# Mutational study of a minibinder against a TNase-like protein

The target was a TNase-like domain-containing protein from Cytophagia.

Target sequence: MKSTLICLLILCSIPLSAEELHGVITRVVDGNTVILATPDYEDLTILLKGIDSPESGQRFSDESRRLLENLLLGKRVSVQIHGKDRHGNRLAIFQVNGVDPRRELVKHGLAWTLEEDPELEAVREEARAQGKGIWEEADPTPPWIYRRQQAMLQVKSS

Starting binder: EEEEEEDEGESEEERRRRKAVFRMLRRIVRMLIVLVKNSDDEDEIDEVLDFAEKIEKWAYNKYGSKVPQSFKDLMDELLDLIEEKL

Computed backbone of the complex, before any changes:
């Protein structure tokens, strides 16, 4: 009775598998967004989960995009989909040659961390301490604040 | 209920300090919400927006993803209220 219940509870706690897509990175749109071509989808938009990179118009936006291009462009990848943002864009986690592109961006001060991940947060703290990229400034503006500021300027100009 | 991050890589002293900081910051944001609710002065509301964004920038600069959800929710409430009045 107890052993059977324990085994059943362990089996029931196995997490549901996330959608996995296999394809080639055909374009890097920005430091957070890539385009994946699969057998079923020609141009699937994929966001890197748990980070946010400088917005167009901010310092280091091009550097973030170029780093991601160097890591991913033309590479065949297997991406694991971990949900969608509020606009329906797929959020993904994946590695290329054992390298998580999120970690590389954060390491160089080219992305902000959004979700608790002790390893990524330690990398962010090190990049901040070394004054890498974004952290060259004492008070850098996060991309989501920048987007909000731009949106409010549009409202006031109308 | 506060869904705090795991305390991996953070000492007990650092965690206590972070929690004290965010108790203070949440009090400040609550005061700003009251100020905006009671103000029809767009210049005053613009000043609150600027200050709120400085607080938000400082918090994420210092604490990254360890910024608590309760602070994020209060900040969203304040910013939504500001947007409605501007």
């Amino acid at each position: 009775m107890k052993s059977t219940l324990i085994c059943l509870l362990i089996l029931c706690s196995i997490p549901l598998s996330a959608e996995e897509l296999h394809g080639v990175i055909t374009r890097v749109v920005d430091g957070n967004t890539v385009i994946l071509a699969t057998p079923d989808y020609e141009d699937l938009t994929i966001l890197l989960k748990g980070i946010d990179s400088p917005e167009s118009g901010q310092r280091f936006s091009d550097e973030s995009r170029r780093l991601l291009e160097n890591l991913l462009l033309g590479k065949r990848v297997s991406v694991q989909i971990h949900g969608k943002d509020r606009h329906g864009n797929r959020l993904a986690i994946f590695q290329v040659n054992g390298v998580d592109p999120r970690r590389e961006l954060v390491k160089h001060g080219l992305a902000w961390t959004l979700e608790e991940d002790p390893e990524l947060e330690a990398v962010r703290e090190e990049a901040r301490a070394q004054g890498k990229g974004i952290w060259e400034e004492a008070d850098p503006t996060p991309p989501w604040i920048y987007r909000r500021q731009q949106a409010m300027l549009q409202v006031k100009s109308s | 209920e506060e869904e705090e991050e795991e305390d991996e890589g953070e000492s007990e002293e650092e965690r206590r300090r972070r929690k004290a900081v965010f108790r203070m910051l949440r009090r400040i944001v609550r005061m700003l919400i009251v100020l905006v609710k009671n103000s029809d002065d767009e210049d005053e509301i613009d000043e609150v927006l600027d200050f709120a964004e400085k607080i938000e920038k400082w918090a994420y600069n210092k604490y990254g993803s360890k910024v608590p959800q309760s602070f994020k929710d209060l900040m969203d409430e304040l910013l939504d209220l500001i947007e409605e009045k501007l």

All structures and binding outcomes were predicted by computation, and none was measured experimentally.

## 1. p.Glu8Gln

The binder's loop residue Glu8, which grazed target Pro118, became glutamine. The predicted interface was about equal to that of the starting design, which remained the incumbent. Gln8 made no lasting contact, suggesting that this peripheral charge mattered little.

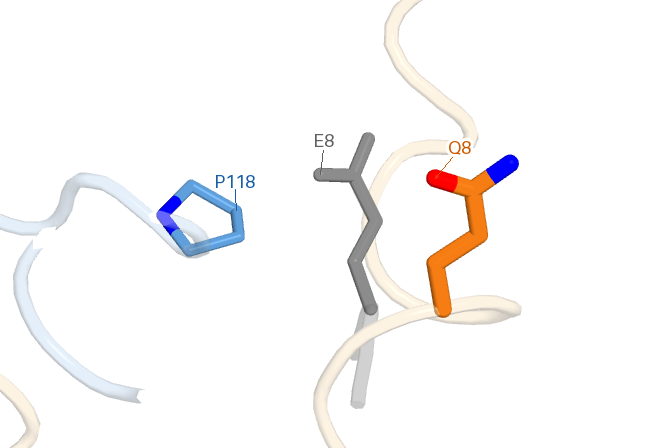
Mutation p.Glu8Gln, with the old side chain in gray, the new one in orange and target Pro118 in blue. In every panel, a dashed line is a polar contact in that particular model; the text counts only contacts that most of the models share.

## 2. p.Glu5Arg and p.Lys57Arg

Binder Glu5 lay in a loop near the like-charged target Glu116. Binder Lys57, in helix 2, formed a salt bridge with target Asp139, hydrogen-bonded to Thr141 and rested against Pro142 and Ile145. With arginine at both positions, predicted binding fell sharply. No reliable pose emerged. Arginine's broad tip may have fitted the lysine site poorly, although either mutation could have been responsible.

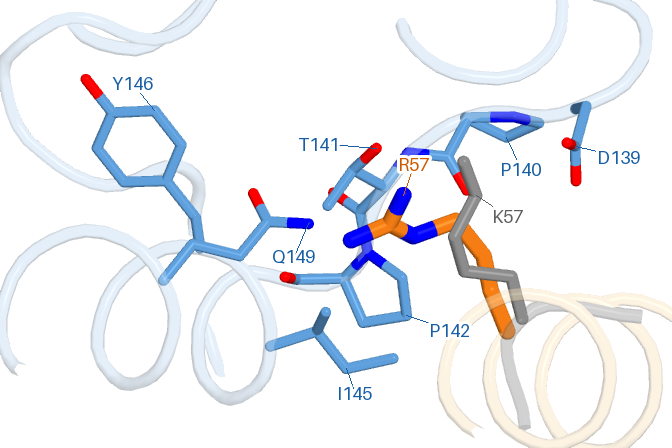
Mutation p.Lys57Arg, overlaid on the incumbent's pose, near target Asp139, Thr141 and Ile145.

## 3. p.Lys57Leu and p.Ser65Arg

This mutant replaced binder Lys57 together with the loop residue Ser65, which touched target Thr113 and Glu115 and hydrogen-bonded to Glu121. The computed effect was strongly unfavorable for binding. The binder could not be placed with confidence. Leucine cannot form a salt bridge, and arginine may have crowded the serine site.

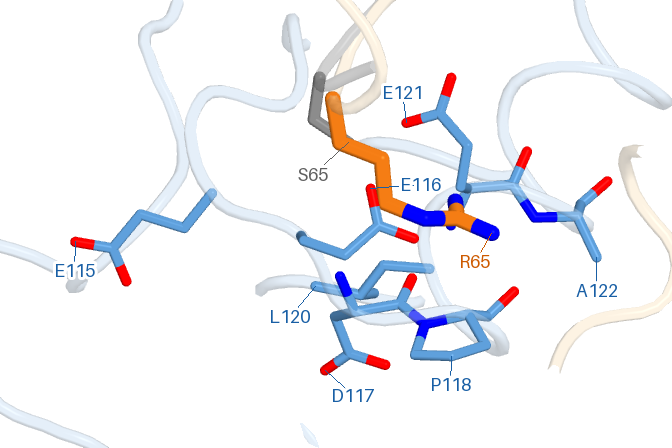
Mutation p.Ser65Arg, overlaid on the incumbent's pose, near target Glu115, Glu116 and Glu121.

## 4. p.Leu86Asn

The binder's terminal Leu86 only brushed target Lys156. In prediction, the asparagine mutant looked like a worse binder than the incumbent. Its pose was uncertain, and so slight an original contact did not readily explain the loss.

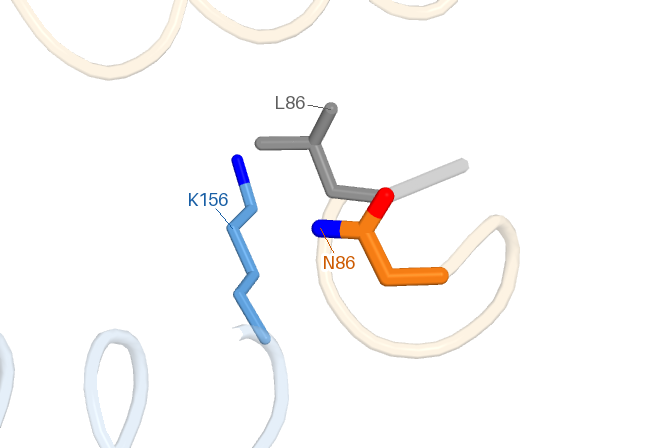
Mutation p.Leu86Asn beside target Lys156.

## 5. p.Lys66Glu

The binder's loop residue Lys66 lightly touched target Glu116, Glu121 and Glu125. With its charge reversed, the modelled grip was far looser than before. No dependable pose was found, plausibly because the three target carboxylates repelled the new glutamate.

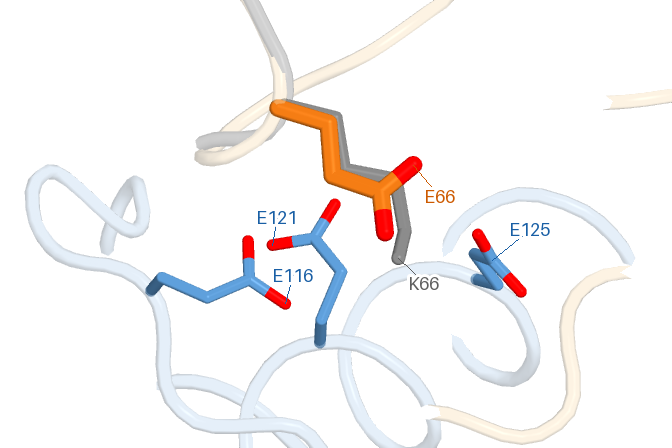
Mutation p.Lys66Glu, overlaid on the incumbent's pose, with target Glu116, Glu121 and Glu125.

## 6. p.Ser65Glu

Binder Ser65, the hydrogen-bond partner of target Glu121, was here changed alone. The predicted interface was much worse than the incumbent's. The binding arrangement was unresolved, but a longer, negative side chain probably suited this acidic site in neither size nor charge.

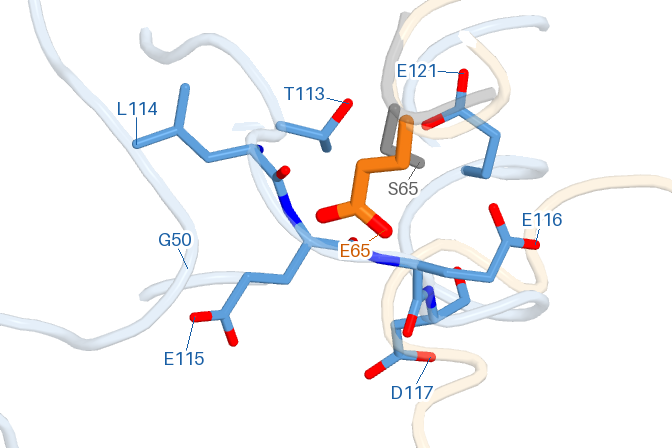
Mutation p.Ser65Glu, overlaid on the incumbent's pose, among target Thr113, Glu115 and Glu121.

## 7. p.Lys57His and p.Ser65Ala

Binder Lys57 and Ser65 engaged target Asp139 and Glu121, respectively. When histidine and alanine replaced them, predicted binding went down. No trustworthy pose resulted. Histidine is shorter than lysine and mostly neutral, while alanine lacks a hydroxyl, so either polar attachment may have weakened.

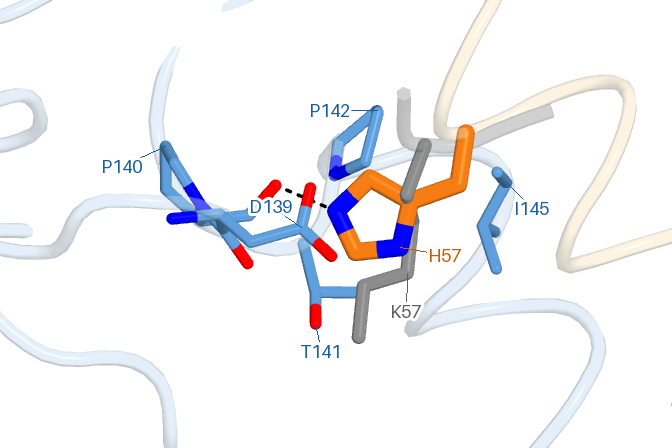
Mutation p.Lys57His near target Asp139, Thr141 and Pro142.

## 8. p.Asp50Asn and p.Pro68Leu

Neither binder Asp50, in helix 2, nor Pro68, in the following loop, touched the target consistently. The computed effect of replacing both was strongly favorable for binding, and this mutant became the incumbent.

The new residues also lacked steady contacts. Elsewhere, binder Glu53 gained a salt bridge to target Arg148 while leaving target Ile145, binder Ser65 gained a backbone hydrogen bond to target Thr113, and binder Lys66 settled against target Glu121. Removing a charge or freeing the loop from proline may have adjusted the fit, but the two contributions were not separated.

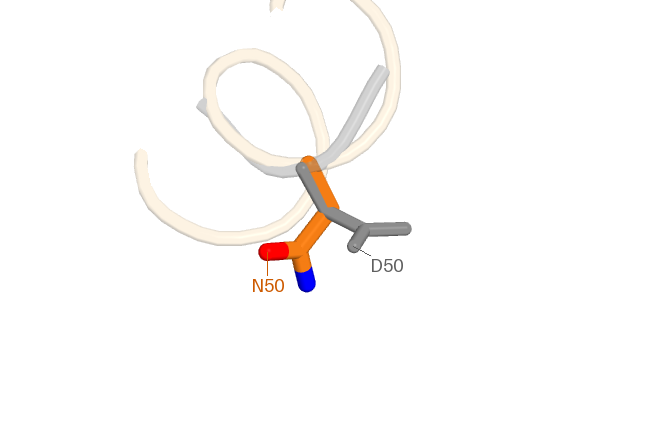
Mutation p.Asp50Asn, with no target residue near enough to be drawn.

## 9. p.Ile82Phe

Binder Ile82, in helix 3, had no persistent target contact. The phenylalanine mutant was predicted to be a far worse binder than the incumbent. Phe82 reached target Met152 and Lys156, but binder Lys57 lost target Thr141, and binder Asn61 lost its backbone hydrogen bond to target Arg124. The bulky ring may have shifted the binder, gaining packing at the expense of polar contacts.

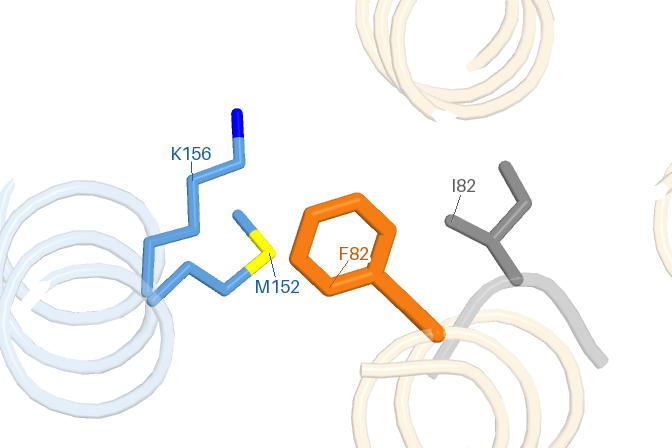
Mutation p.Ile82Phe beside target Met152 and Lys156.

## 10. p.Asp7Asn and p.Ser65Ala

The binder's loop residue Asp7 lay against the like-charged target Glu116, while binder Ser65 hydrogen-bonded to target Thr113, Glu115 and Glu121. The double mutant's predicted grip was looser than before. Asn7 made no regular contact. Ala65 stayed against the target and kept a backbone bond to Glu121, but lost the other hydrogen bonds. Losing the hydroxyl possibly outweighed any relief of repulsion.

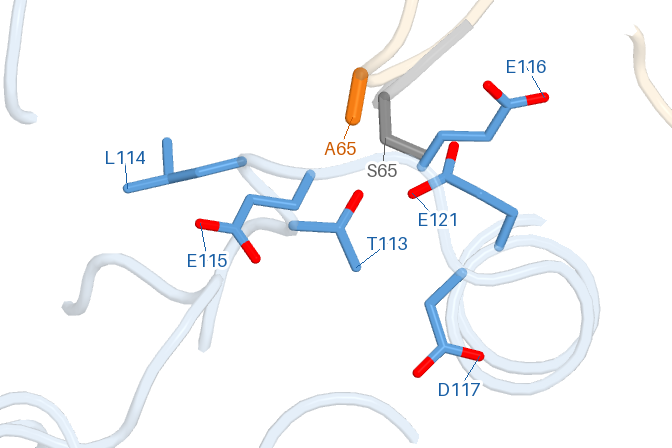
Mutation p.Ser65Ala among target Thr113, Leu114, Glu115 and Glu121.

## 11. p.Lys62Pro and p.Glu83Ala

Binder Lys62, in helix 2, made a backbone hydrogen bond to target Arg124, and binder Glu83, in helix 3, skimmed target Met152. The mutant's computed interface was much worse than the incumbent's. Pro62 kept the bond, Ala83 had no stable contact, and binder Ser65 lost its backbone bond to target Thr113. Proline may have strained the helix end, though these modest contact changes left the large loss partly unexplained.

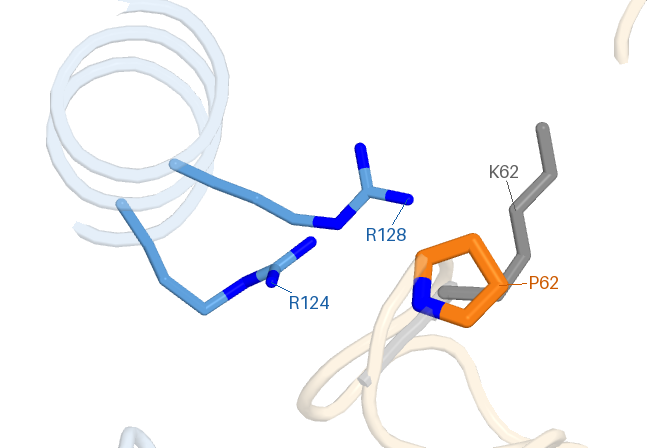
Mutation p.Lys62Pro near target Arg124 and Arg128.

## 12. p.Glu56Arg

Binder Glu56, in helix 2, leaned on target Ile145 and formed a salt bridge with Arg148. Once arginine was introduced, predicted binding dropped steeply. The complex had no well-defined pose, probably because an attractive charge pair had become a repulsive one.

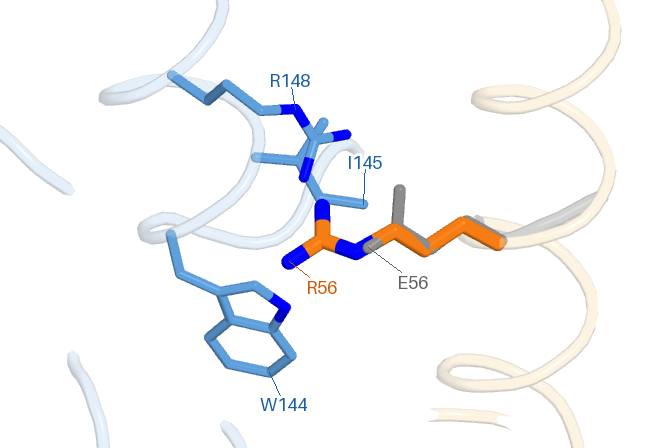
Mutation p.Glu56Arg, overlaid on the incumbent's pose, with target Trp144, Ile145 and Arg148.

## 13. p.Gly64Ser and p.Leu79Glu

The binder's loop residue Gly64 made glancing contact with target Thr113, Glu121 and Arg124, while binder Leu79, in helix 3, lay against target Arg148. The predicted effect of the pair was highly unfavorable for binding. New contacts could not be assigned reliably. The loop may have needed glycine's flexibility, or helix 3 may have needed leucine's nonpolar surface.

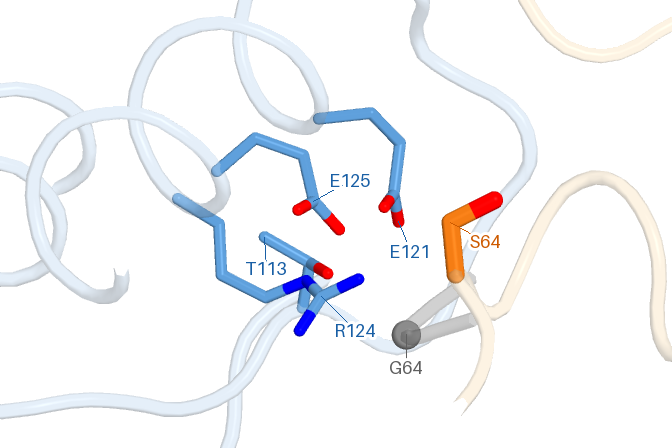
Mutation p.Gly64Ser near target Thr113, Glu121 and Arg124.

## 14. p.Lys57Asn and p.Leu79Trp

In the incumbent, binder Lys57 held target Asp139 and Thr141, and binder Leu79 touched target Arg148. As modelled, this mutant looked like a much poorer binder. Asn57 retained only a hydrogen bond to Asp139. Trp79 covered target Arg148 and Met152, but binder Glu53 lost its salt bridge to the former and binder Leu49 its contact with the latter. Both the lost charge and crowding by tryptophan were plausible causes.

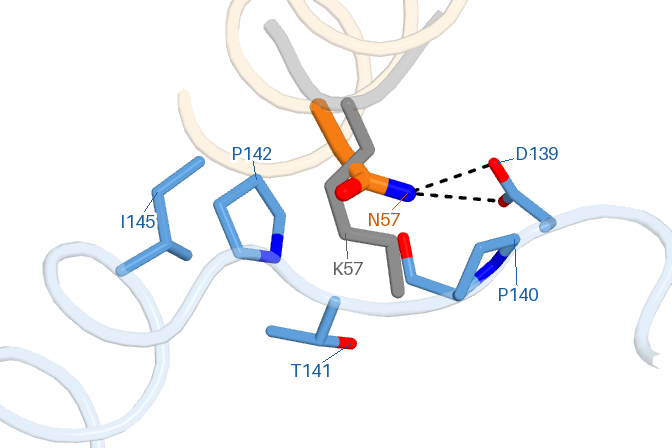
Mutation p.Lys57Asn near target Asp139 and Thr141.

## 15. p.Leu49Val and p.Tyr60Ile

On binder helix 2, Leu49 rested against target Met152 and Tyr60 against target Trp144. The mutant's expected grip was much looser than before. No convincing pose was obtained. The smaller, β-branched replacements may have fallen short of their partners or destabilized the helix.

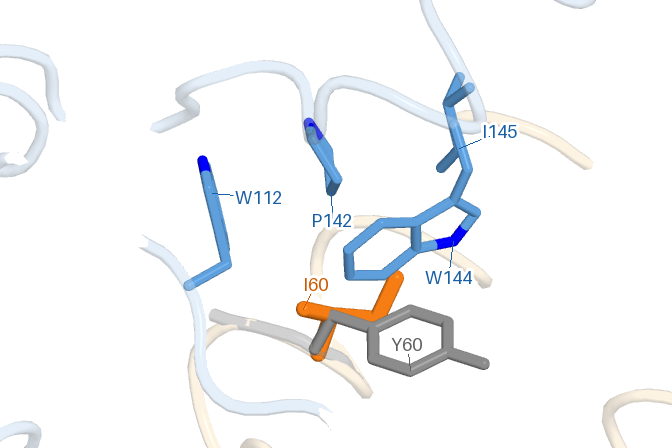
Mutation p.Tyr60Ile near target Trp112, Pro142 and Trp144.

## 16. p.Glu53Asn

Binder Glu53, in helix 2, formed a salt bridge with target Arg148 and a hydrogen bond with Gln149. With asparagine there, the predicted interface was better than the incumbent's, and the mutation was carried forward. Asn53 met target Ile145 and hydrogen-bonded to Arg148, while binder Glu56 regained a hydrogen bond to target Trp144. The shorter amide perhaps seated the helix better, although the Ile145 and Trp144 contacts had also appeared in mutants 9 and 10 and were not sufficient alone.

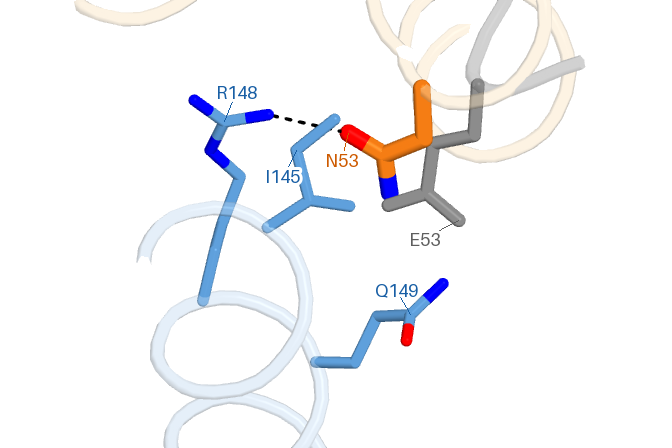
Mutation p.Glu53Asn with target Ile145, Arg148 and Gln149.

## 17. p.Ser11Thr and p.Arg26Lys

Binder Ser11, in a loop, and Arg26, in helix 1, had no sustained target contact. With both replaced, predicted binding stayed about flat, and the incumbent was retained. Neither new residue engaged the target, consistent with conservative changes outside the interface.

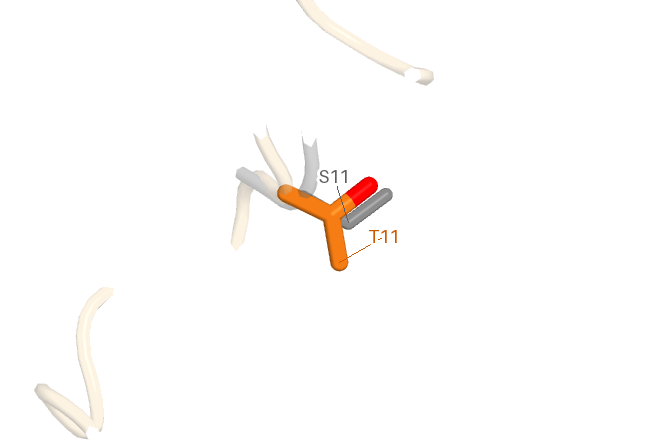
Mutation p.Ser11Thr, with no target residue close enough to be shown.

## The final design and the target's preferences

The best design carried p.Asp50Asn, p.Glu53Asn and p.Pro68Leu. It had a confidently modelled interface and was predicted to bind far better than the starting binder.

Final sequence: EEEEEEDEGESEEERRRRKAVFRMLRRIVRMLIVLVKNSDDEDEIDEVLNFANKIEKWAYNKYGSKVLQSFKDLMDELLDLIEEKL

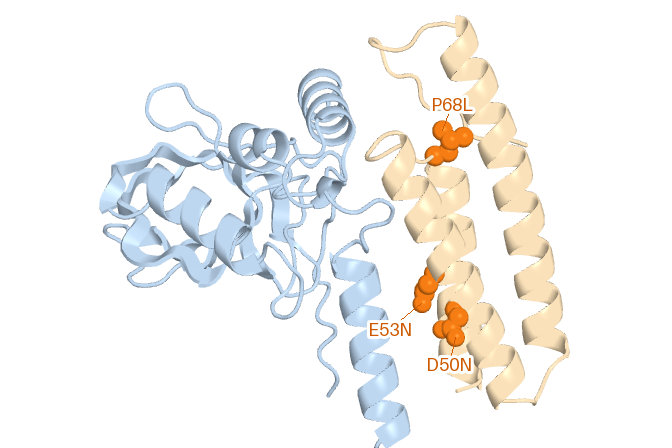
The final complex, with the target in pale blue, the binder in pale orange and the mutated side chains as orange spheres.

The predictions favored an interface carried by binder helix 2 and the following loop. On the helix, they favored a short amide at 53 and an acid at 56 facing target Arg148, lysine at 57 for target Asp139 and Thr141, and backbone bonds from 61 and 62 to target Arg124. In the loop, a small hydroxyl side chain at 65 and a positive charge at 66 suited the acidic patch around target Glu121.

The case for binder Lys57 rested only on paired mutations. So did the case for keeping Gly64, the Asn50 and Leu68 pair, an aromatic ring at 60 against target Trp144, and leucines at 49 and 79 against target Met152 and Arg148. The predictions disfavored charge reversal at binder positions 56 and 66, glutamate at 65, phenylalanine at 82, asparagine at 86 and, less certainly, proline at 62.